# Sequence edits to a minibinder against a Bacillus universal stress protein

The target was a universal stress protein from Bacillus; the chain used may be one domain of it. Proteins of this family are widespread and are linked to survival under stress. The binder was a 64-residue minibinder. All structures and all verdicts on binding given here were computed, and none was measured in an experiment.

Target sequence: MFKAARILVAFDEKDESKSALIKAIELTKRLGSKLFIAHVQEVKISPPYETINDEPIIYEDSTEEALASAKQVLNENQLTAEIAILEGDPANAILDHAEQLGADLIITGTRDQNRIKKLLFGSVSDKISTESEIPVLIIK

Starting design: MSEEKPVLVLVAHKGSDKDLIDEILEVAAEILKSSSNVDVALRRDKSDDDDDKFIWTLEARPKQ

Folding the sequences together gives this model.
Amino acid sequence: MFKAARILVAFDEKDESKSALIKAIELTKRLGSKLFIAHVQEVKISPPYETINDEPIIYEDSTEEALASAKQVLNENQLTAEIAILEGDPANAILDHAEQLGADLIITGTRDQNRIKKLLFGSVSDKISTESEIPVLIIK
Amino acid sequence: MSEEKPVLVLVAHKGSDKDLIDEILEVAAEILKSSSNVDVALRRDKSDDDDDKFIWTLEARPKQ
């Protein structure tokens, strides 16, 4: 077997993430790898001055939407993968999870098409690619 | 006229396994070719931050 045995994809519900996941599935199949998917849960908390019963207002996140989207793409492409829901800073959470998995490759999407000419990818993708000890593939 | 180019970018430490890098790039290039009628060019650059990383860019160019 070849060296890219375990592939981690950073995923959210946005269209760029779906395109990246589709390409990650193709890469996984051609390499004979195992695919792992991670979504970092977005928790939106109101400022301290906006409270209900002395508790901050916690806004709805997109975790269920992201899970449903990932499952649909996997089913449509007849592949299974482990899906993890992570918390905290997106880039650090992805990097930590890749280390825990022993991942050989991280795949992430980018929202900024015009900045690829200057190798600017977006804050999360930039941090992942700069700090990762393993290869990072950024997909448009 | 000017077109947006489909791009895949691989970032890896200079000491990364060459066979791994080559395999990822070869498969990524084939994925780009199979999804559209394009030519694919490969370019390697040093990271601007001088953090001992290489950046490989796969650019798909539509045929006219």

The starting design met the target in two main places. Its first strand lay along the target strand V136–K140, with backbone H-bonds from binder V7, V9 and V11 to target K140, I138 and V136. Its first helix packed on the target helix around E26, L27, R30 and L31, and also reached P135 and L105. Binder K53, on the third strand, added side-chain H-bonds to the target backbone at S129, T130 and S132. Each mutant below carried several edits at once and was compared with the working design, the best design up to that point.

## 1. V9L, L10I, D17E and E30Y

Against the working design, V9L, L10I, D17E and E30Y together were predicted to leave a much poorer binder. V9 had packed on target F121 and paired by backbone with I138, L10 had packed on L137, and E30 had formed a salt bridge with R30. D17, in a loop, had only grazed K3. The mutant gave no trustworthy placement on the target, so its new contacts cannot be read. Replacing E30 with tyrosine did remove the charge that had faced R30, a possible part of the loss. The working design was unchanged.

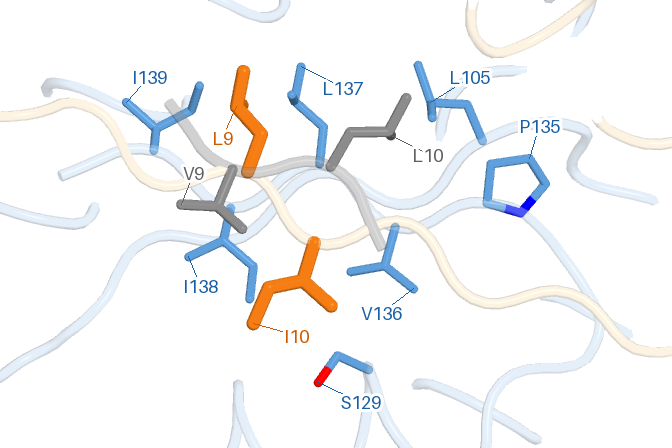
Close-up of V9L and L10I with target residues including L137, I138 and I139; the old side chains are gray, the new ones orange and the target's residues blue. Throughout, dashed lines are the polar contacts of just the one model drawn; the description keeps to bonds found in a majority of the models.

## 2. V7F, A12R, E23D and I31W

Per the run, V7F, A12R, E23D and I31W together appeared to compromise predicted binding severely. On the helix, I31 had packed on target E26, L27 and R30; W31 packed on K23 and E26 and gained an H-bond to E26. On the strand, F7 packed on K140 but its backbone H-bond there was gone, and R12 lost the contact A12 had made with P135. D23 only grazed F2 and L31. The binder shifted, and K53 lost two of its three H-bonds. One likely factor was the swap of a small, nonpolar alanine for a charged arginine beside P135. The edits were dropped.

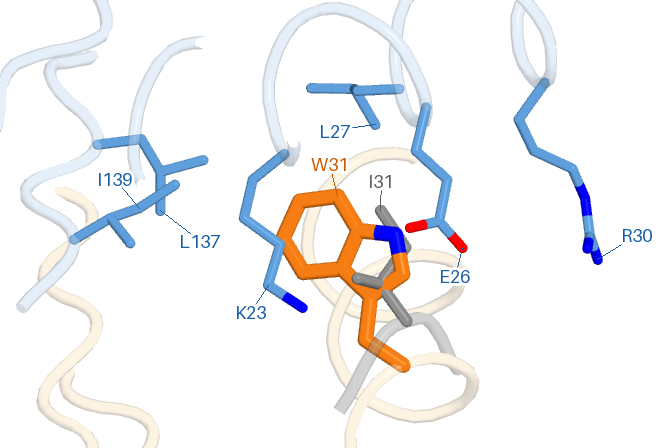
Close-up of I31W with target residues K23, E26, L27, R30, L137 and I139.

## 3. L20W, A28P, I31K and D51S

Mutant: L20W, A28P, I31K, D51S; predicted classification: strongly affinity-reducing. Three edits fell on the first helix. L20 had packed on target K3, A4 and P135, I31 on E26, L27 and R30, and A28 had lightly touched L27. D51, in a loop, had made no steady contact. No dependable pose was obtained. Proline is a poor fit within a helix, so A28P may have disturbed the binder's own fold, though the other edits could also have contributed. The working design stood.

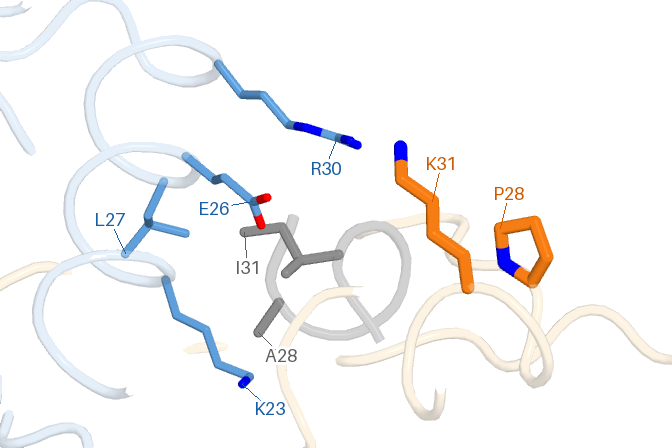
Close-up of I31K and A28P, laid onto the earlier design's pose, with target residues K23, E26, L27 and R30.

## 4. L8W, V11E, E23K and D49A

Looking at L8W, V11E, E23K and D49A together, the predicted binding verdict was unfavorable, by a plain margin. W8 kept the packing of L8 on target I139 and added L137. E11 exchanged V11's packing on S129 for an H-bond to it and kept the backbone H-bond with V136. K23 packed on F2 and P135 instead of L31, and position 49 touched nothing before or after. The pose shifted, and I24 lost L105 while I21 lost P135. Those lost nonpolar contacts may have outweighed the gains. The edits were not kept.

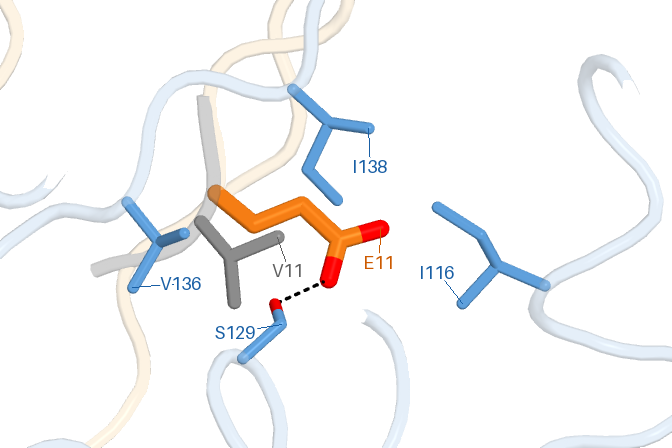
Close-up of V11E with target residues I116, S129, V136 and I138.

## 5. K5D, L10W, A12L and I24M

The combination K5D, L10W, A12L and I24M was a large predicted loss for binding. Three of these positions lay on the first strand: K5 had grazed target K140, L10 had packed on L137 and A12 on P135. I24, on the helix, had packed on L105. The mutant had no reliable pose, so the contacts do not show which edit did the harm. Larger side chains at 10 and 12 may have been hard to fit against the target strand. The working design was retained.

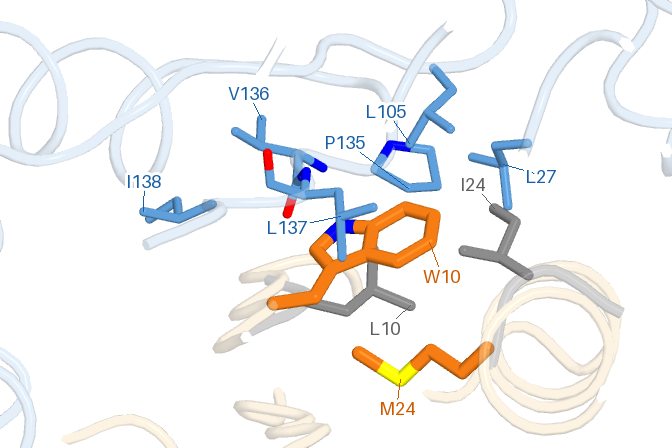
Close-up of L10W and I24M, laid onto the earlier design's pose, with target residues including L105, L137 and I138.

## 6. V9F, A12S, V27I and S34Q

Against the working design, V9F, A12S, V27I and S34Q together were predicted to leave a far poorer binder. The binder settled in a different pose. F9 packed on target L137, where V9 had packed on F121 and held a backbone H-bond with I138. S12 gained a backbone H-bond with V136 but lost its packing on P135. I27 moved from L27, R30 and L31 to F2 and P135, and Q34 grazed R30 much as S34 had. The bulk of phenylalanine at position 9 may have helped push the strand out of place. The edits were discarded.

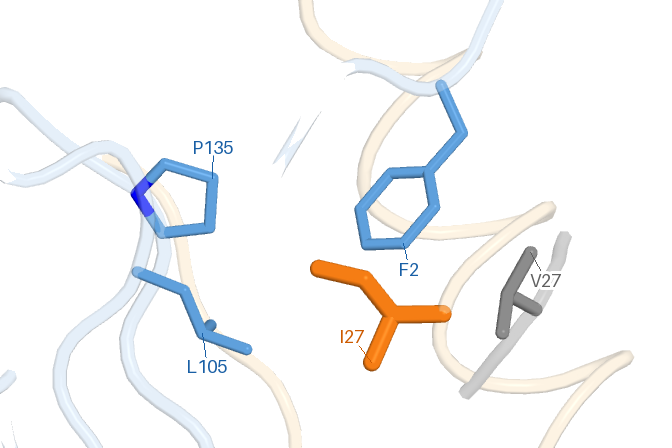
Close-up of V27I, with the old binder laid onto the new pose, and target residues F2, L105 and P135.

## 7. V9I, V11G, I31F and D51S

Per the run, V9I, V11G, I31F and D51S together appeared to compromise predicted binding by a wide margin. V9 and V11 had both paired by backbone with the target strand, at I138 and V136, while their side chains packed on F121 and S129. I31 had packed on E26, L27 and R30, and D51 had made no steady contact. No confident placement came out of the prediction. Glycine at 11 removed a side chain and added flexibility to a strand, which may have weakened it. The working design did not change.

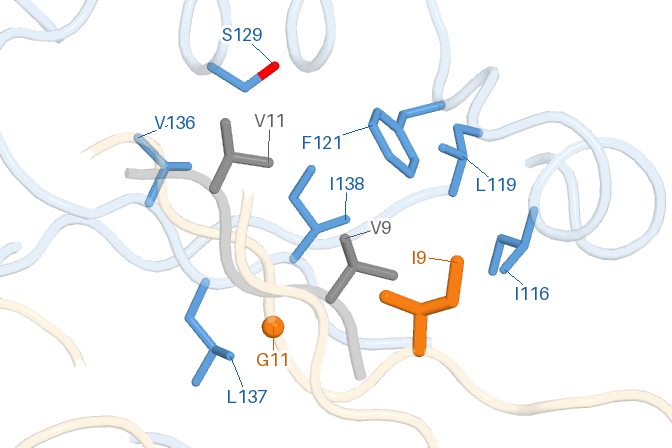
Close-up of V9I and V11G, laid onto the earlier design's pose, with target residues including F121, S129, V136 and I138.

## 8. K5L, L10G, I21L and I31R

Mutant: K5L, L10G, I21L, I31R; predicted classification: strongly affinity-reducing. L10 had packed on target L137, I21 on P135, and I31 on E26, L27 and R30, while K5 had grazed K140. Again no pose could be trusted. L10G took away the side chain that had covered L137, and I31R set a positive charge near target R30; either may have contributed. None of the edits was carried forward.

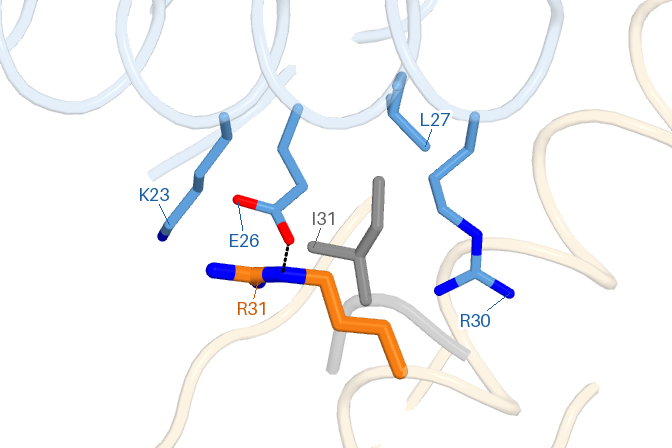
Close-up of I31R with target residues K23, E26, L27 and R30.

## 9. E23K, A28V, I31F and K53M

Looking at E23K, A28V, I31F and K53M together, the predicted binding verdict was unfavorable, by a plain margin. On the helix, K23 still packed on target L31, V28 lightly touched L27 and L137, and F31 kept all of I31's contacts while adding K23. On the third strand, M53 packed on L119 and T130 but could not replace K53's H-bonds to the backbone of S129, T130 and S132. That loss of polar contacts is a plausible reason for the result, although I21 also lost P135. The working design stayed as it was.

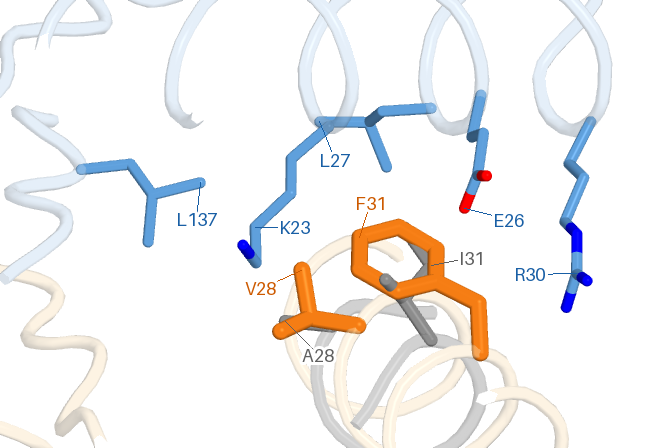
Close-up of I31F and A28V with target residues K23, E26, L27, R30 and L137.

## 10. K5E, L20F, V27G and A28M

The combination K5E, L20F, V27G and A28M was a predicted gain for binding. At the start of the first strand, E5 formed a salt bridge with target K140, which K5 had only grazed; opposite charges suit each other there. On the helix, F20 left K3, A4 and P135 and packed on A5, D104 and L105. M28 packed on K23, L27 and L137, where A28 had barely reached L27. G27 gave up most of V27's packing, so that edit may have been a cost the others covered. All four edits were carried forward into the new working design.

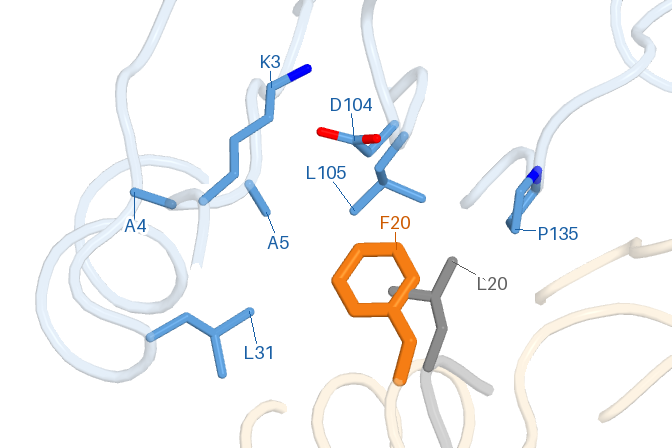
Close-up of L20F with target residues K3, A4, A5, L31, D104, L105 and P135.

## 11. E5Q, L8F, L10W and F20W

Against the working design, E5Q, L8F, L10W and F20W together were predicted to leave a far poorer binder. Uncharged Q5 lost the salt bridge with target K140. F8 kept L137 and I139 and added K23, and W20 packed on A5, L31 and D104 with an H-bond to the backbone of D104. W10, however, left L137 for P135, and the backbone H-bonds of V7 and V11 disappeared. The larger side chains may have disturbed the strand pairing. The edits were dropped.

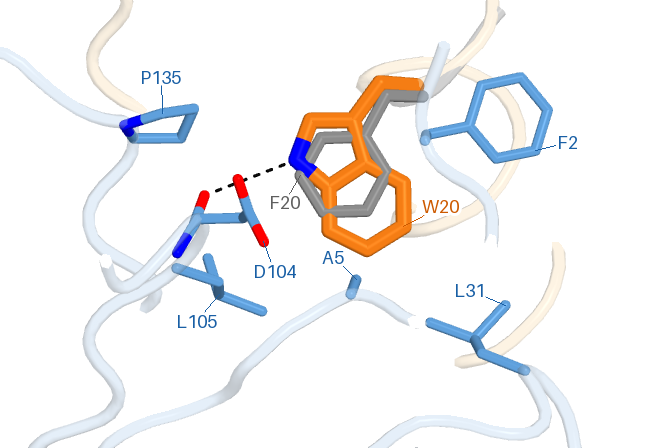
Close-up of F20W with target residues F2, A5, L31, D104, L105 and P135.

## 12. V7A, F20L, G27A and I31V

Per the run, V7A, F20L, G27A and I31V together appeared to compromise predicted binding, by a plain margin. A7 lost the backbone H-bond with target K140. L20 returned to K3, A4 and P135, the contacts of the starting design. A27 gained packing on L31, while the shorter V31 kept E26 but lost L27. D17 gained a salt bridge with K3, which evidently did not make up the difference. Smaller nonpolar side chains at 20 and 31 may have covered less of the target. The working design was kept.

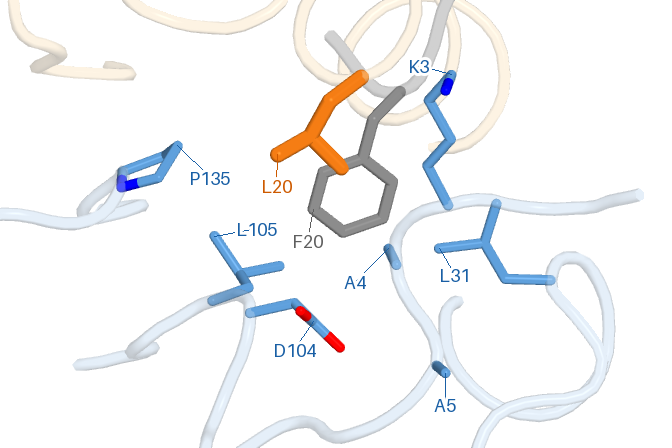
Close-up of F20L with target residues K3, A4, A5, L31, D104, L105 and P135.

## 13. L8K, L10Q, F20E and I31H

Mutant: L8K, L10Q, F20E, I31H; predicted classification: strongly affinity-reducing. All four positions had carried nonpolar side chains: L8 on target L137 and I139, L10 on L137, F20 on A5, D104 and L105, and I31 on E26 and L27. No dependable pose was found. Polar or charged groups suit these largely greasy surroundings poorly, which probably mattered, but the edits cannot be separated. None was kept.

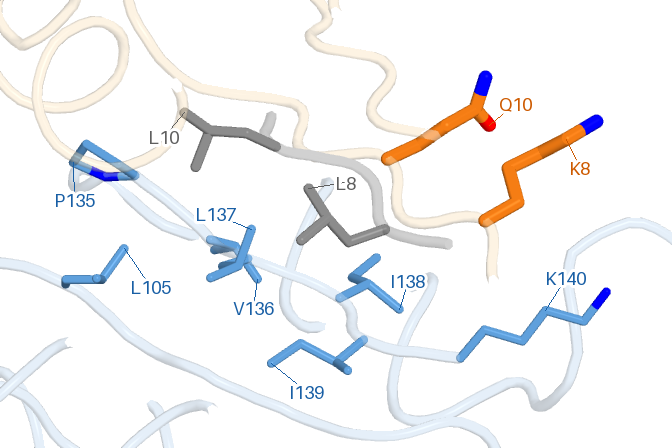
Close-up of L10Q and L8K, laid onto the earlier design's pose, with target residues including L137, I138 and I139.

## 14. E5W, V11F, L32Y and K53T

Looking at E5W, V11F, L32Y and K53T together, the predicted binding verdict was neutral. W5 gave up the salt bridge with target K140 and packed on Q113. F11 kept V11's contacts and added F121 and I138. Y32 packed on K23 and made an H-bond to the backbone of K140, whereas T53 lost all of K53's H-bonds. Gains in aromatic packing may have balanced the lost polar contacts. With no predicted advantage, the edits were not adopted.

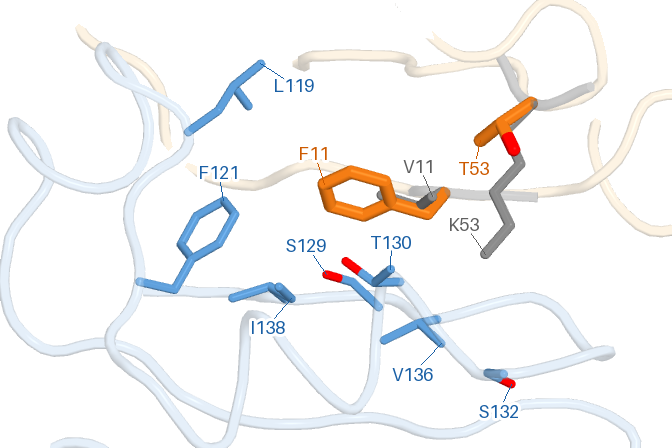
Close-up of V11F and K53T with target residues including F121, S129, T130, S132 and V136.

## 15. L8A, S16I, K46P and D48P

The combination L8A, S16I, K46P and D48P was a predicted gain for binding. A8, on the first strand, only grazed target L137 and I138, where L8 had packed on L137 and I139. M28 took up packing on I139 but left L27. In the loop before the helix, I16 packed on P135, which S16 had merely grazed; a larger nonpolar side chain suits that spot. P46 and P48 made no steady contact, like the residues they replaced, so the interface does not reveal their effect. All four edits entered the working design.

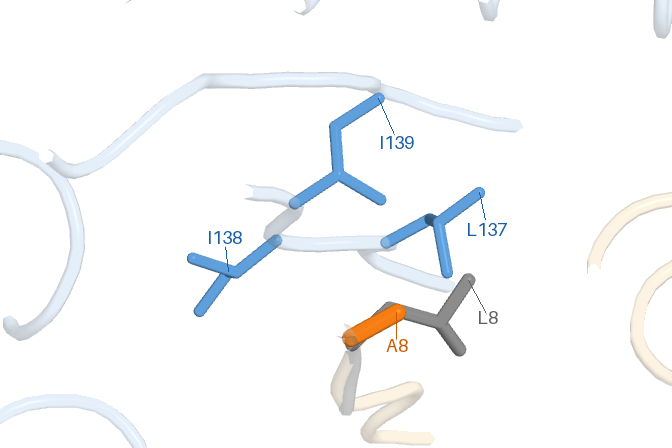
Close-up of L8A with target residues L137, I138 and I139.

## 16. P6T, V7N, V11A and D19L

Against the working design, P6T, V7N, V11A and D19L together were predicted to leave a far poorer binder. P6 had packed on target I116 and K117, V7 had paired by backbone with K140, and V11 had packed on S129 and paired with V136. D19 had made no steady contact. The mutant had no reliable pose. Polar side chains at 6 and 7 and a smaller one at 11 may have weakened the strand's hold. The working design remained that of mutant 15, the best of the series by prediction.

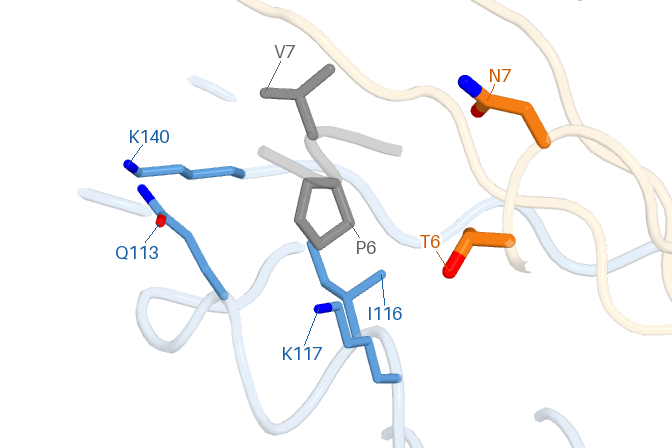
Close-up of P6T and V7N, laid onto the earlier design's pose, with target residues Q113, I116, K117 and K140.

Final design: MSEEEPVAVLVAHKGIDKDFIDEILEGMAEILKSSSNVDVALRRDPSPDDDDKFIWTLEARPKQ

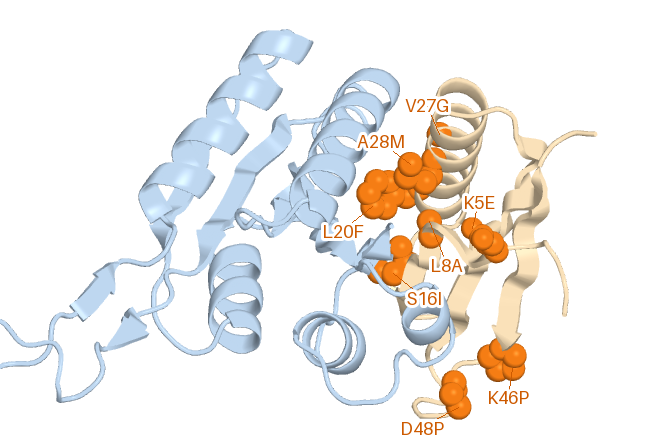
The whole final complex, with the target in pale blue, the binder in pale orange and the side chains that differ from the start as orange spheres.

## What this target wants from a binder

The predictions favor a first strand that keeps its backbone pairing with target V136, I138 and K140. Valine served at binder positions 7, 9 and 11; every set that changed V7 or V9 fared worse, though always alongside other edits. Position 11 tolerated phenylalanine in a neutral set. Leucine at 10, against target L137, was never replaced without a large predicted loss. Position 8 was more forgiving, since alanine there was part of a gain.

At position 5, a negative charge facing target K140 is favored, although tryptophan appeared in a neutral set. On the helix, phenylalanine at 20 for A5 and D104, methionine at 28 for K23 and I139, and isoleucine at 31 for E26, L27 and R30 are the best-supported choices. In the loop, isoleucine at 16 suits P135. Lysine at 53 offers H-bonds to the backbone of S129, T130 and S132, but one neutral set did without it.

The predictions advise against polar or charged side chains at positions 10 and 31, and against large or charged ones at 12, beside P135. Because edits always came in groups, these remain tendencies, not isolated effects.